# Notebook: a nanobody against a Fic/DOC family protein

The target was a Fic/DOC family protein from Pseudomonadota; the sequence used may be one domain of it.

Target sequence: MASLITADRKRLLAPPKAGPISYRLFELLPMMPRFSVEHVRQRLETTFPTANAAVNLLEDLGILAELTGQKKNRVYSYQAYVELLSR

The binder was a nanobody, a single antibody domain that usually grips through three loops, CDR1 to CDR3. Residues are numbered sequentially along each chain.

Starting design: QVQLVESGGGLVRPGGSLRLSCAASGSTFRIYMMGWYRQAPGKQRELVARITSSGRTKYADSVKGRFTISRDNAKNAVYLQMNSLKPEDTAVYYCNAEVPSPYEESYWGQGTQVTVSS

In silico complex, binder last:
Amino acid sequence: MASLITADRKRLLAPPKAGPISYRLFELLPMMPRFSVEHVRQRLETTFPTANAAVNLLEDLGILAELTGQKKNRVYSYQAYVELLSR
Amino acid sequence: QVQLVESGGGLVRPGGSLRLSCAASGSTFRIYMMGWYRQAPGKQRELVARITSSGRTKYADSVKGRFTISRDNAKNAVYLQMNSLKPEDTAVYYCNAEVPSPYEESYWGQGTQVTVSS
């Protein structure tokens, strides 16, 4: 079901408005469900601070989770989607 | 299944401190968001503080500067240090954990009473 993605999109779209890179990142997640901030920067052709802010917003909303618990080499995942696929 | 066990509540005078602890057990360590909510009599349950697996925090405005949330990923535990307690902080405090599920499952502890009174 696409109900996971629809519910998460509603949370992202709720006020206050996010920046455009956050919306673009969210729509990439089914195709790139695990990534680094540098992958986001390259893929969306933006700056590292802008990519990092988008990732942080989605983590704050509970959409993304950081998997490593480390300060370096962080990996982010749309883990609820990954779990859906593995079932 | 995740089981959450809270401890550290009690009776304390205004201006005092308490430290709440919550340990999660019975599941994998992939709890991505943990937090504390509270409910006073006649009021709705409200967020007090939450912390992501990367350590990003959010606090209710009413507790900023007085409460500090932290977590220990190795122990799968979350803590709430409560300083400068006020009578208005009196409530049942609940530990909450959100796990990666397409069904948006979350888990709650049984609650621990915090009473701030002369």

All structures and all verdicts on binding here came from computation, not from the bench.

In the starting model, CDR2 did most of the work. Binder R50 and R56 each formed a salt bridge with target D60, on a helix that also carries target N56 and E59. Binder T52 hydrogen-bonded to E59, and the S53 side chain reached the backbone of E66 in the neighbouring loop. Binder S54 touched E59, E66 and R74. CDR3 added P100 against target Q79 and P102 against L84, both on a second helix. This design was the first baseline.

## 1. R56H

The R56H swap, in CDR2, was predicted to bind more weakly, so the baseline stayed. Binder R56 had lain against target N56 and D60 and paired its positive charge with D60. With histidine there, the model no longer settled on a reliable placement, so no new contacts could be read. A likely reason is charge: histidine is mostly neutral at ordinary pH, whereas arginine is reliably positive beside an acidic residue.

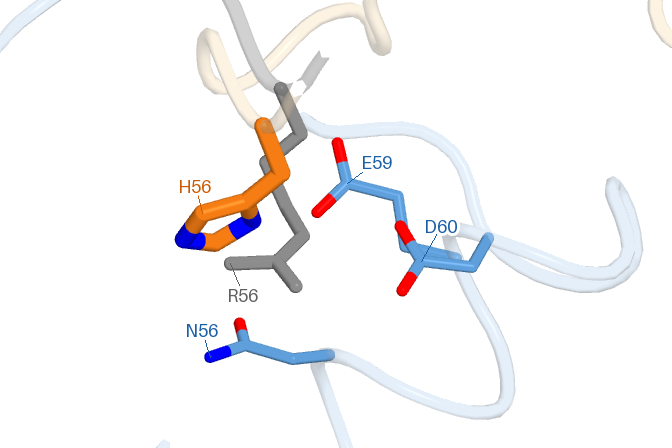
Close-up of R56H with target N56, E59 and D60; the old side chain is gray, the new one orange and the target blue. In every panel, a dashed line is a polar contact in that particular model; a bond that most other predictions lack is treated as absent in the text.

## 2. R56Y

R56Y was expected to reduce affinity, and by a large margin; the baseline was kept. The same arginine contacts were at stake, with target N56 and D60. Tyrosine offers a broad aromatic ring and a hydroxyl but no positive charge, so it could not replace the salt bridge to D60. That probably mattered, although the variant's own position on the target was too uncertain to show what the ring did instead.

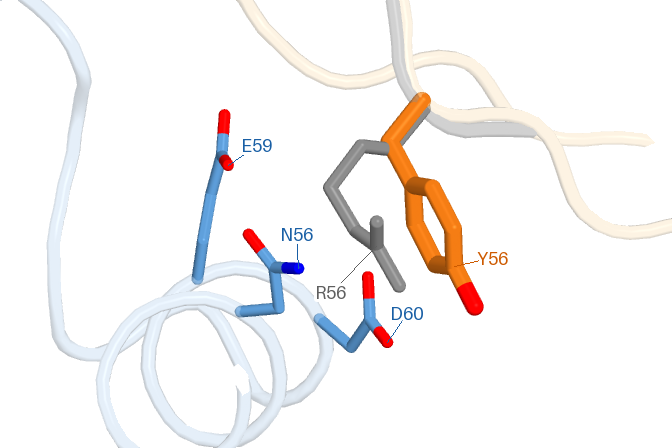
Close-up of R56Y, laid onto the earlier design's pose, with target N56, E59 and D60.

## 3. R50H/S53Y

Together, the CDR2 swaps R50H and S53Y ranked far worse than the baseline, which remained in place. Binder R50 had formed a salt bridge with target D60, and the S53 side chain had hydrogen-bonded to the backbone of E66. The first swap gave up a dependable positive charge; the second put a large ring where a small hydroxyl had been. Either could have hurt. The pair was made together and its pose was unreliable, so the blame could not be divided.

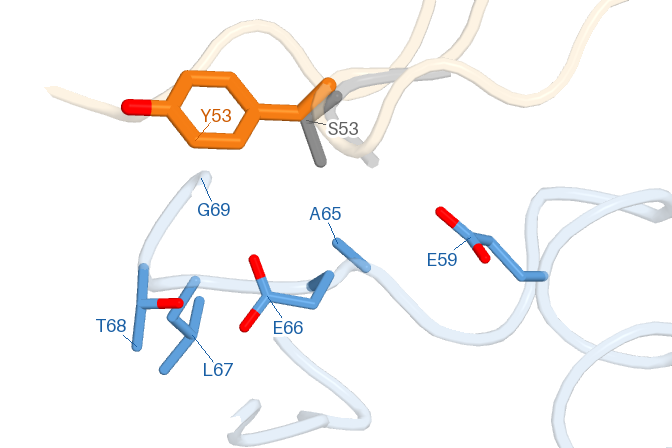
Close-up of S53Y, laid onto the earlier design's pose, with target E59, A65, E66, L67, T68 and G69.

## 4. S53D

S53D alone was predicted to be strongly harmful, and it was not carried forward. Serine's small side chain had made a hydrogen bond to the backbone of target E66. Aspartate is somewhat larger and brings a negative charge into a neighbourhood that includes acidic E59 and E66. The site may favor a side chain that is both small and uncharged. No trustworthy arrangement of the variant emerged to test that reading.

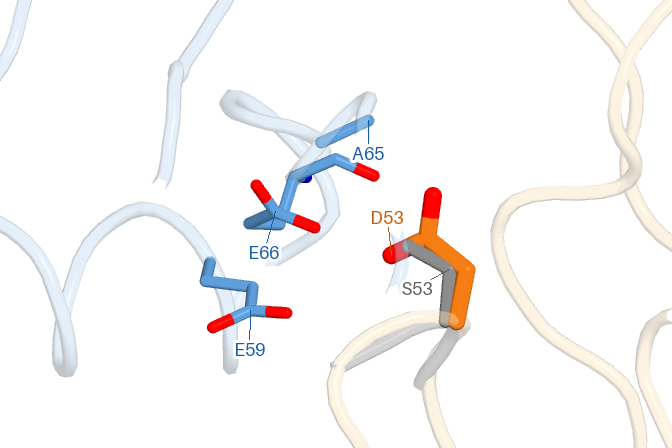
Close-up of S53D, laid onto the earlier design's pose, with target E59, A65 and E66.

## 5. Y32K

Y32K, in CDR1, was expected to hurt badly, leaving the baseline unchanged. This result was harder to explain, because binder Y32 had held no steady contact with the target. The swap replaced an aromatic ring with a flexible, positively charged chain, and the predicted complex lost its definition. The contacts do not say why; an indirect effect on the binder's own loops is possible, but nothing here demonstrated it.

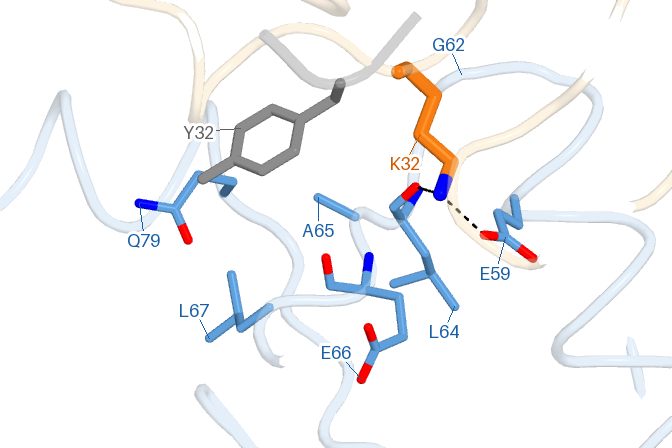
Close-up of Y32K with target E59, G62, L64, A65, E66, L67 and Q79.

## 6. R56V

R56V ranked far worse, and the baseline held. Valine is short, greasy and uncharged, so it could neither pair with target D60 nor reach as far as arginine had across N56 and D60. As with histidine and tyrosine at this position, the missing positive charge is the simplest explanation. Again, the model gave no dependable view of the new side chain's surroundings.

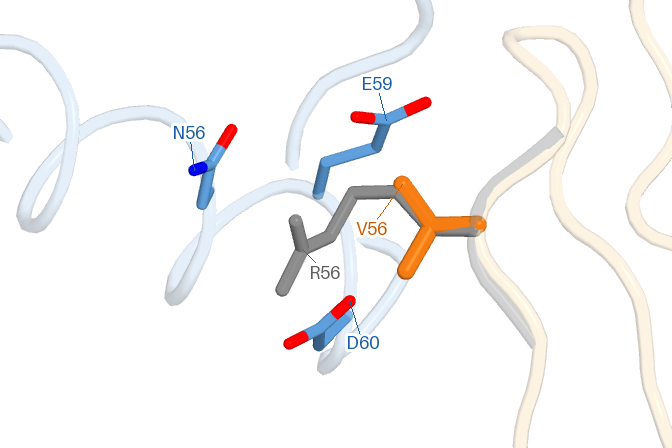
Close-up of R56V, laid onto the earlier design's pose, with target N56, E59 and D60.

## 7. S54G

S54G was predicted to bind much more tightly, and it became the new baseline. Binder S54, in CDR2, had used its backbone to hydrogen-bond to target E59 and R74, while its side chain added a hydrogen bond to E59 and contact with E66. Glycine has no side chain, so those extras disappeared, but both backbone hydrogen bonds survived. Nearby, binder R56 now also rested against E59. Removing the side chain may have relieved crowding and let the loop sit better, though the contact changes alone do not prove it.

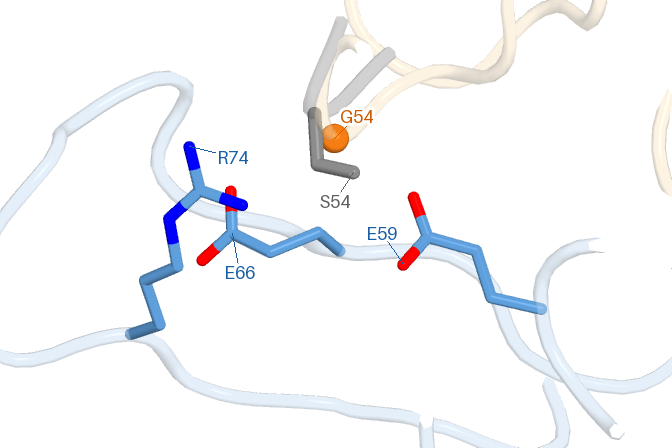
Close-up of S54G with target E59, E66 and R74.

## 8. S53Y

S53Y, this time by itself and beside G54, was expected to reduce affinity sharply; the baseline stayed as it was. The serine still hydrogen-bonded to the backbone of target E66 before the swap. Tyrosine also has a hydroxyl, but it sits at the far end of a bulky ring, and size is the likely problem. The variant had no well-defined pose. Tyrosine at 53 was therefore predicted to be harmful even with R50 intact, which still left R50H untested on its own.

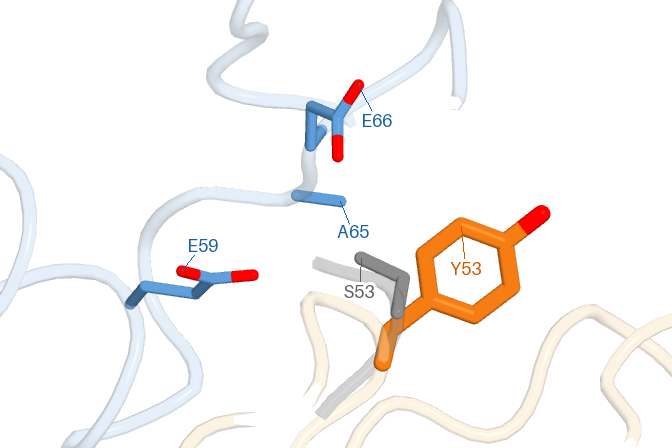
Close-up of S53Y with target E59, A65 and E66.

## 9. Y103D

Y103D, in CDR3, ranked better and was carried forward. Binder Y103 had made only glancing contact with target L84 and R87. Aspartate formed a salt bridge with R87 instead, a sensible match of negative with positive charge, and this probably accounts for much of the predicted gain. Other contacts shifted too: binder R30 now lay against L67, and P102 against E83 and R87.

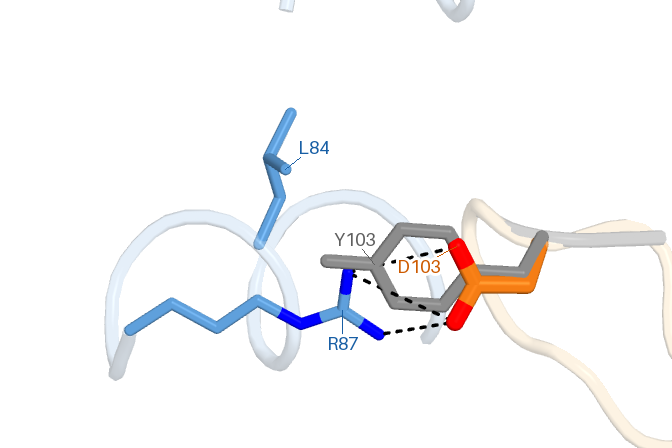
Close-up of Y103D with target L84 and R87.

## 10. I31L/G55F

The swaps I31L, in CDR1, and G55F, in CDR2, were together predicted to be helpful, and both entered the baseline. Binder I31 had touched target Q79; L31 kept that contact and added L67. Binder G55 had scarcely met E59, whereas F55 lay against G69. Some contacts went the other way, as R30 no longer packed against L67 nor P102 against E83. Extra nonpolar surface is a reasonable explanation for the net gain, but the two swaps were never separated, so neither can claim it.

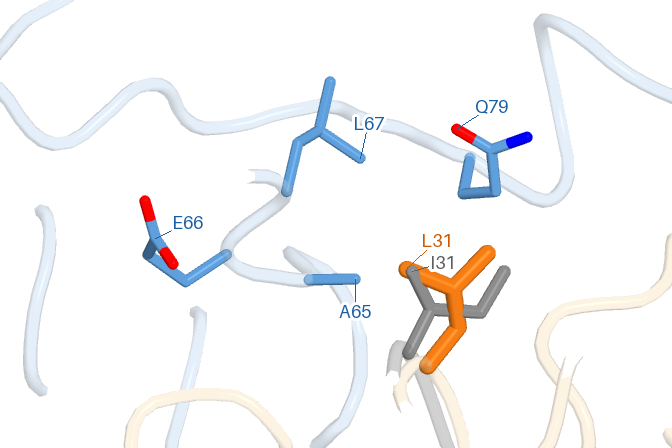
Close-up of I31L with target A65, E66, L67 and Q79.

## 11. M33S

M33S, in CDR1, was predicted to bind far more weakly, and the baseline did not change. Binder M33 had packed against target G62, at the end of the first helix. Serine is smaller and more polar, and it made no steady contact with the target. Binder P102 regained its contact with E83, but this did not make up for the change. Lost nonpolar bulk is the probable cause.

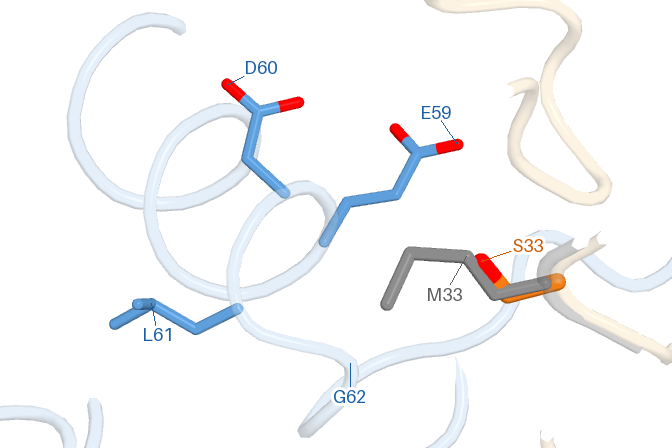
Close-up of M33S with target E59, D60, L61 and G62.

## 12. R56N

R56N was expected to hurt, again by a wide margin, so arginine stayed. By now binder R56 packed against target N56, E59 and D60 and kept its salt bridge with D60. This variant did give a readable interface: the new asparagine hydrogen-bonded to both E59 and D60. Even so, it ranked far worse. Neutral hydrogen bonds apparently did not replace arginine's charge and reach.

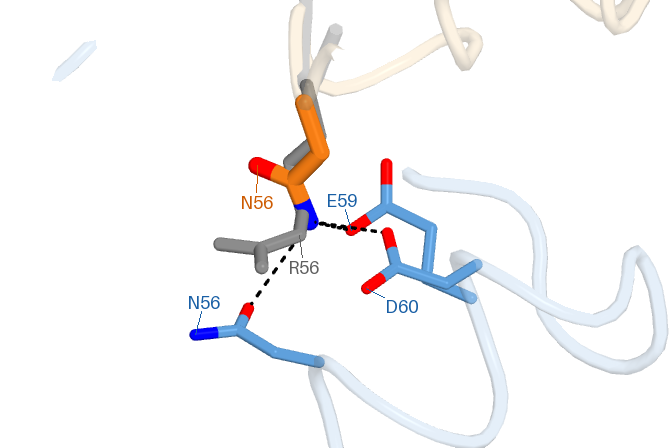
Close-up of R56N with target N56, E59 and D60.

## 13. L31D

L31D ranked far worse, and the baseline kept its leucine. Binder L31 had rested against target L67 and Q79. Aspartate exchanged that nonpolar surface for a negative charge, a poor partner for a leucine, which probably explains the predicted loss. The variant's placement was too unsure to reveal any substitute contacts.

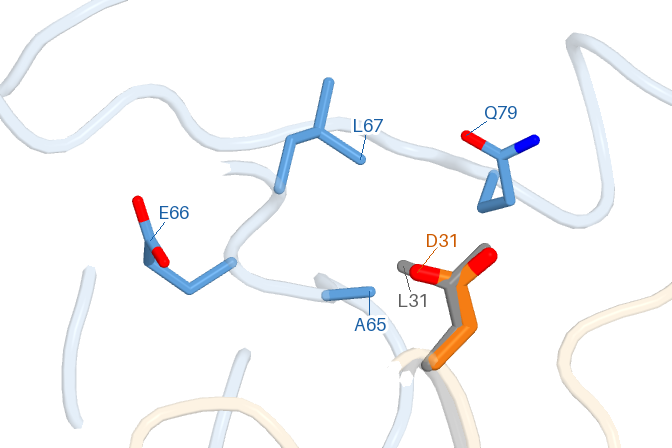
Close-up of L31D, laid onto the earlier design's pose, with target A65, E66, L67 and Q79.

## 14. S53E/D103Y

Combined, S53E and D103Y were predicted to be severely harmful, and neither was kept. The first replaced the serine that hydrogen-bonded to the backbone of target E66 with a longer, negatively charged side chain. The second removed the aspartate that paired with R87 and restored the original tyrosine. Both changes gave up a favorable contact, but the trial could not apportion the damage, and the complex was not confidently modelled.

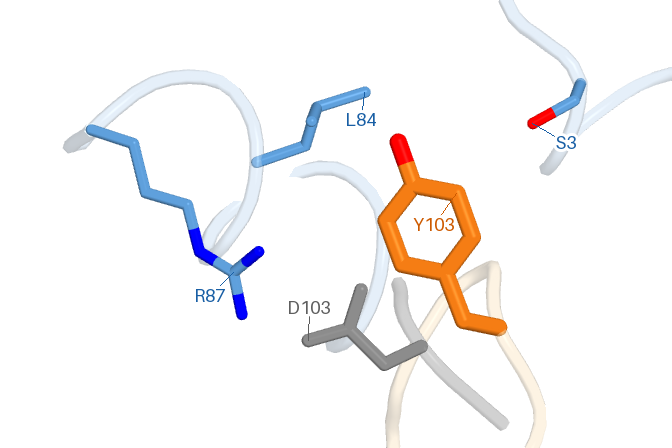
Close-up of D103Y, laid onto the earlier design's pose, with target S3, L84 and R87.

## 15. M33W

M33W was expected to reduce affinity greatly; methionine remained in the baseline. Its contact with target G62 was the one at risk. Tryptophan is nonpolar enough but much larger and more rigid, so it may simply not have fitted. With no firm pose to inspect, that remains an inference.

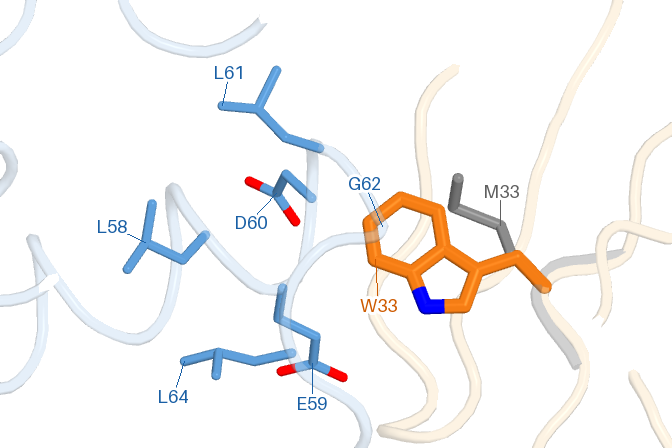
Close-up of M33W, laid onto the earlier design's pose, with target L58, E59, D60, L61, G62 and L64.

## 16. S53K

S53K also ranked far worse, and the baseline stood. Lysine's positive charge might have seemed suited to a region containing target E59 and E66, yet it replaced a compact serine that already hydrogen-bonded to the backbone of E66. Its length is the likelier obstacle, since the opposite charge had fared no better here. The model could not place the variant reliably.

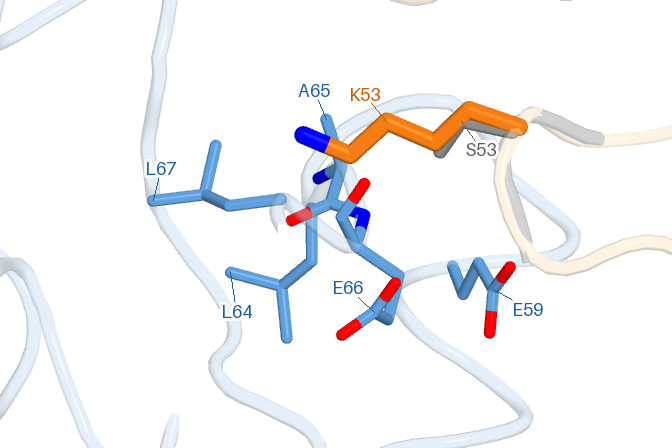
Close-up of S53K, laid onto the earlier design's pose, with target E59, L64, A65, E66 and L67.

## The final design

The best design was the baseline from trial 10, carrying I31L, S54G, G55F and Y103D. It was predicted to bind far more tightly than the starting design, with a confidently modelled interface.

Final design: QVQLVESGGGLVRPGGSLRLSCAASGSTFRLYMMGWYRQAPGKQRELVARITSGFRTKYADSVKGRFTISRDNAKNAVYLQMNSLKPEDTAVYYCNAEVPSPDEESYWGQGTQVTVSS

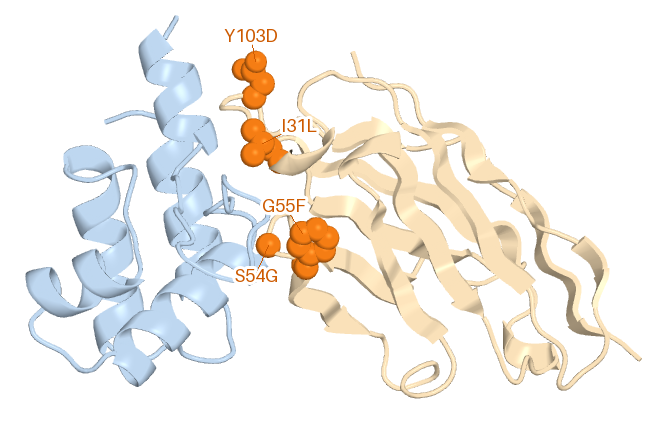
The whole final complex, with the target pale blue, the binder pale orange and the side chains that differ from the start as orange spheres.

## What this target wants from a binder

The predictions favor a positively charged CDR2 facing the acidic helix around target D60. Arginine at 56 was the clearest requirement: histidine, tyrosine, valine and asparagine all ranked worse. R50 made a similar salt bridge, but its only swap came paired with S53Y, so its importance is likely rather than shown.

Position 53 favors a small, neutral serine that can hydrogen-bond to the backbone of E66. Tyrosine, aspartate and lysine each failed alone; glutamate failed only in a pair. Position 54 favors glycine, which keeps the backbone hydrogen bonds to E59 and R74 without a side chain.

In CDR1, position 33 favors methionine's middling nonpolar bulk against G62, neither as small and polar as serine nor as large as tryptophan. Position 31 favors a nonpolar residue near L67 and Q79, and aspartate should be avoided. Leucine there and phenylalanine at 55 helped as a pair, with their shares unknown. Y32 is best left alone, for reasons the contacts do not reveal.

In CDR3, aspartate at 103 suits the positive charge of R87. P100 and P102 supply further contacts along the second helix, but neither was tested.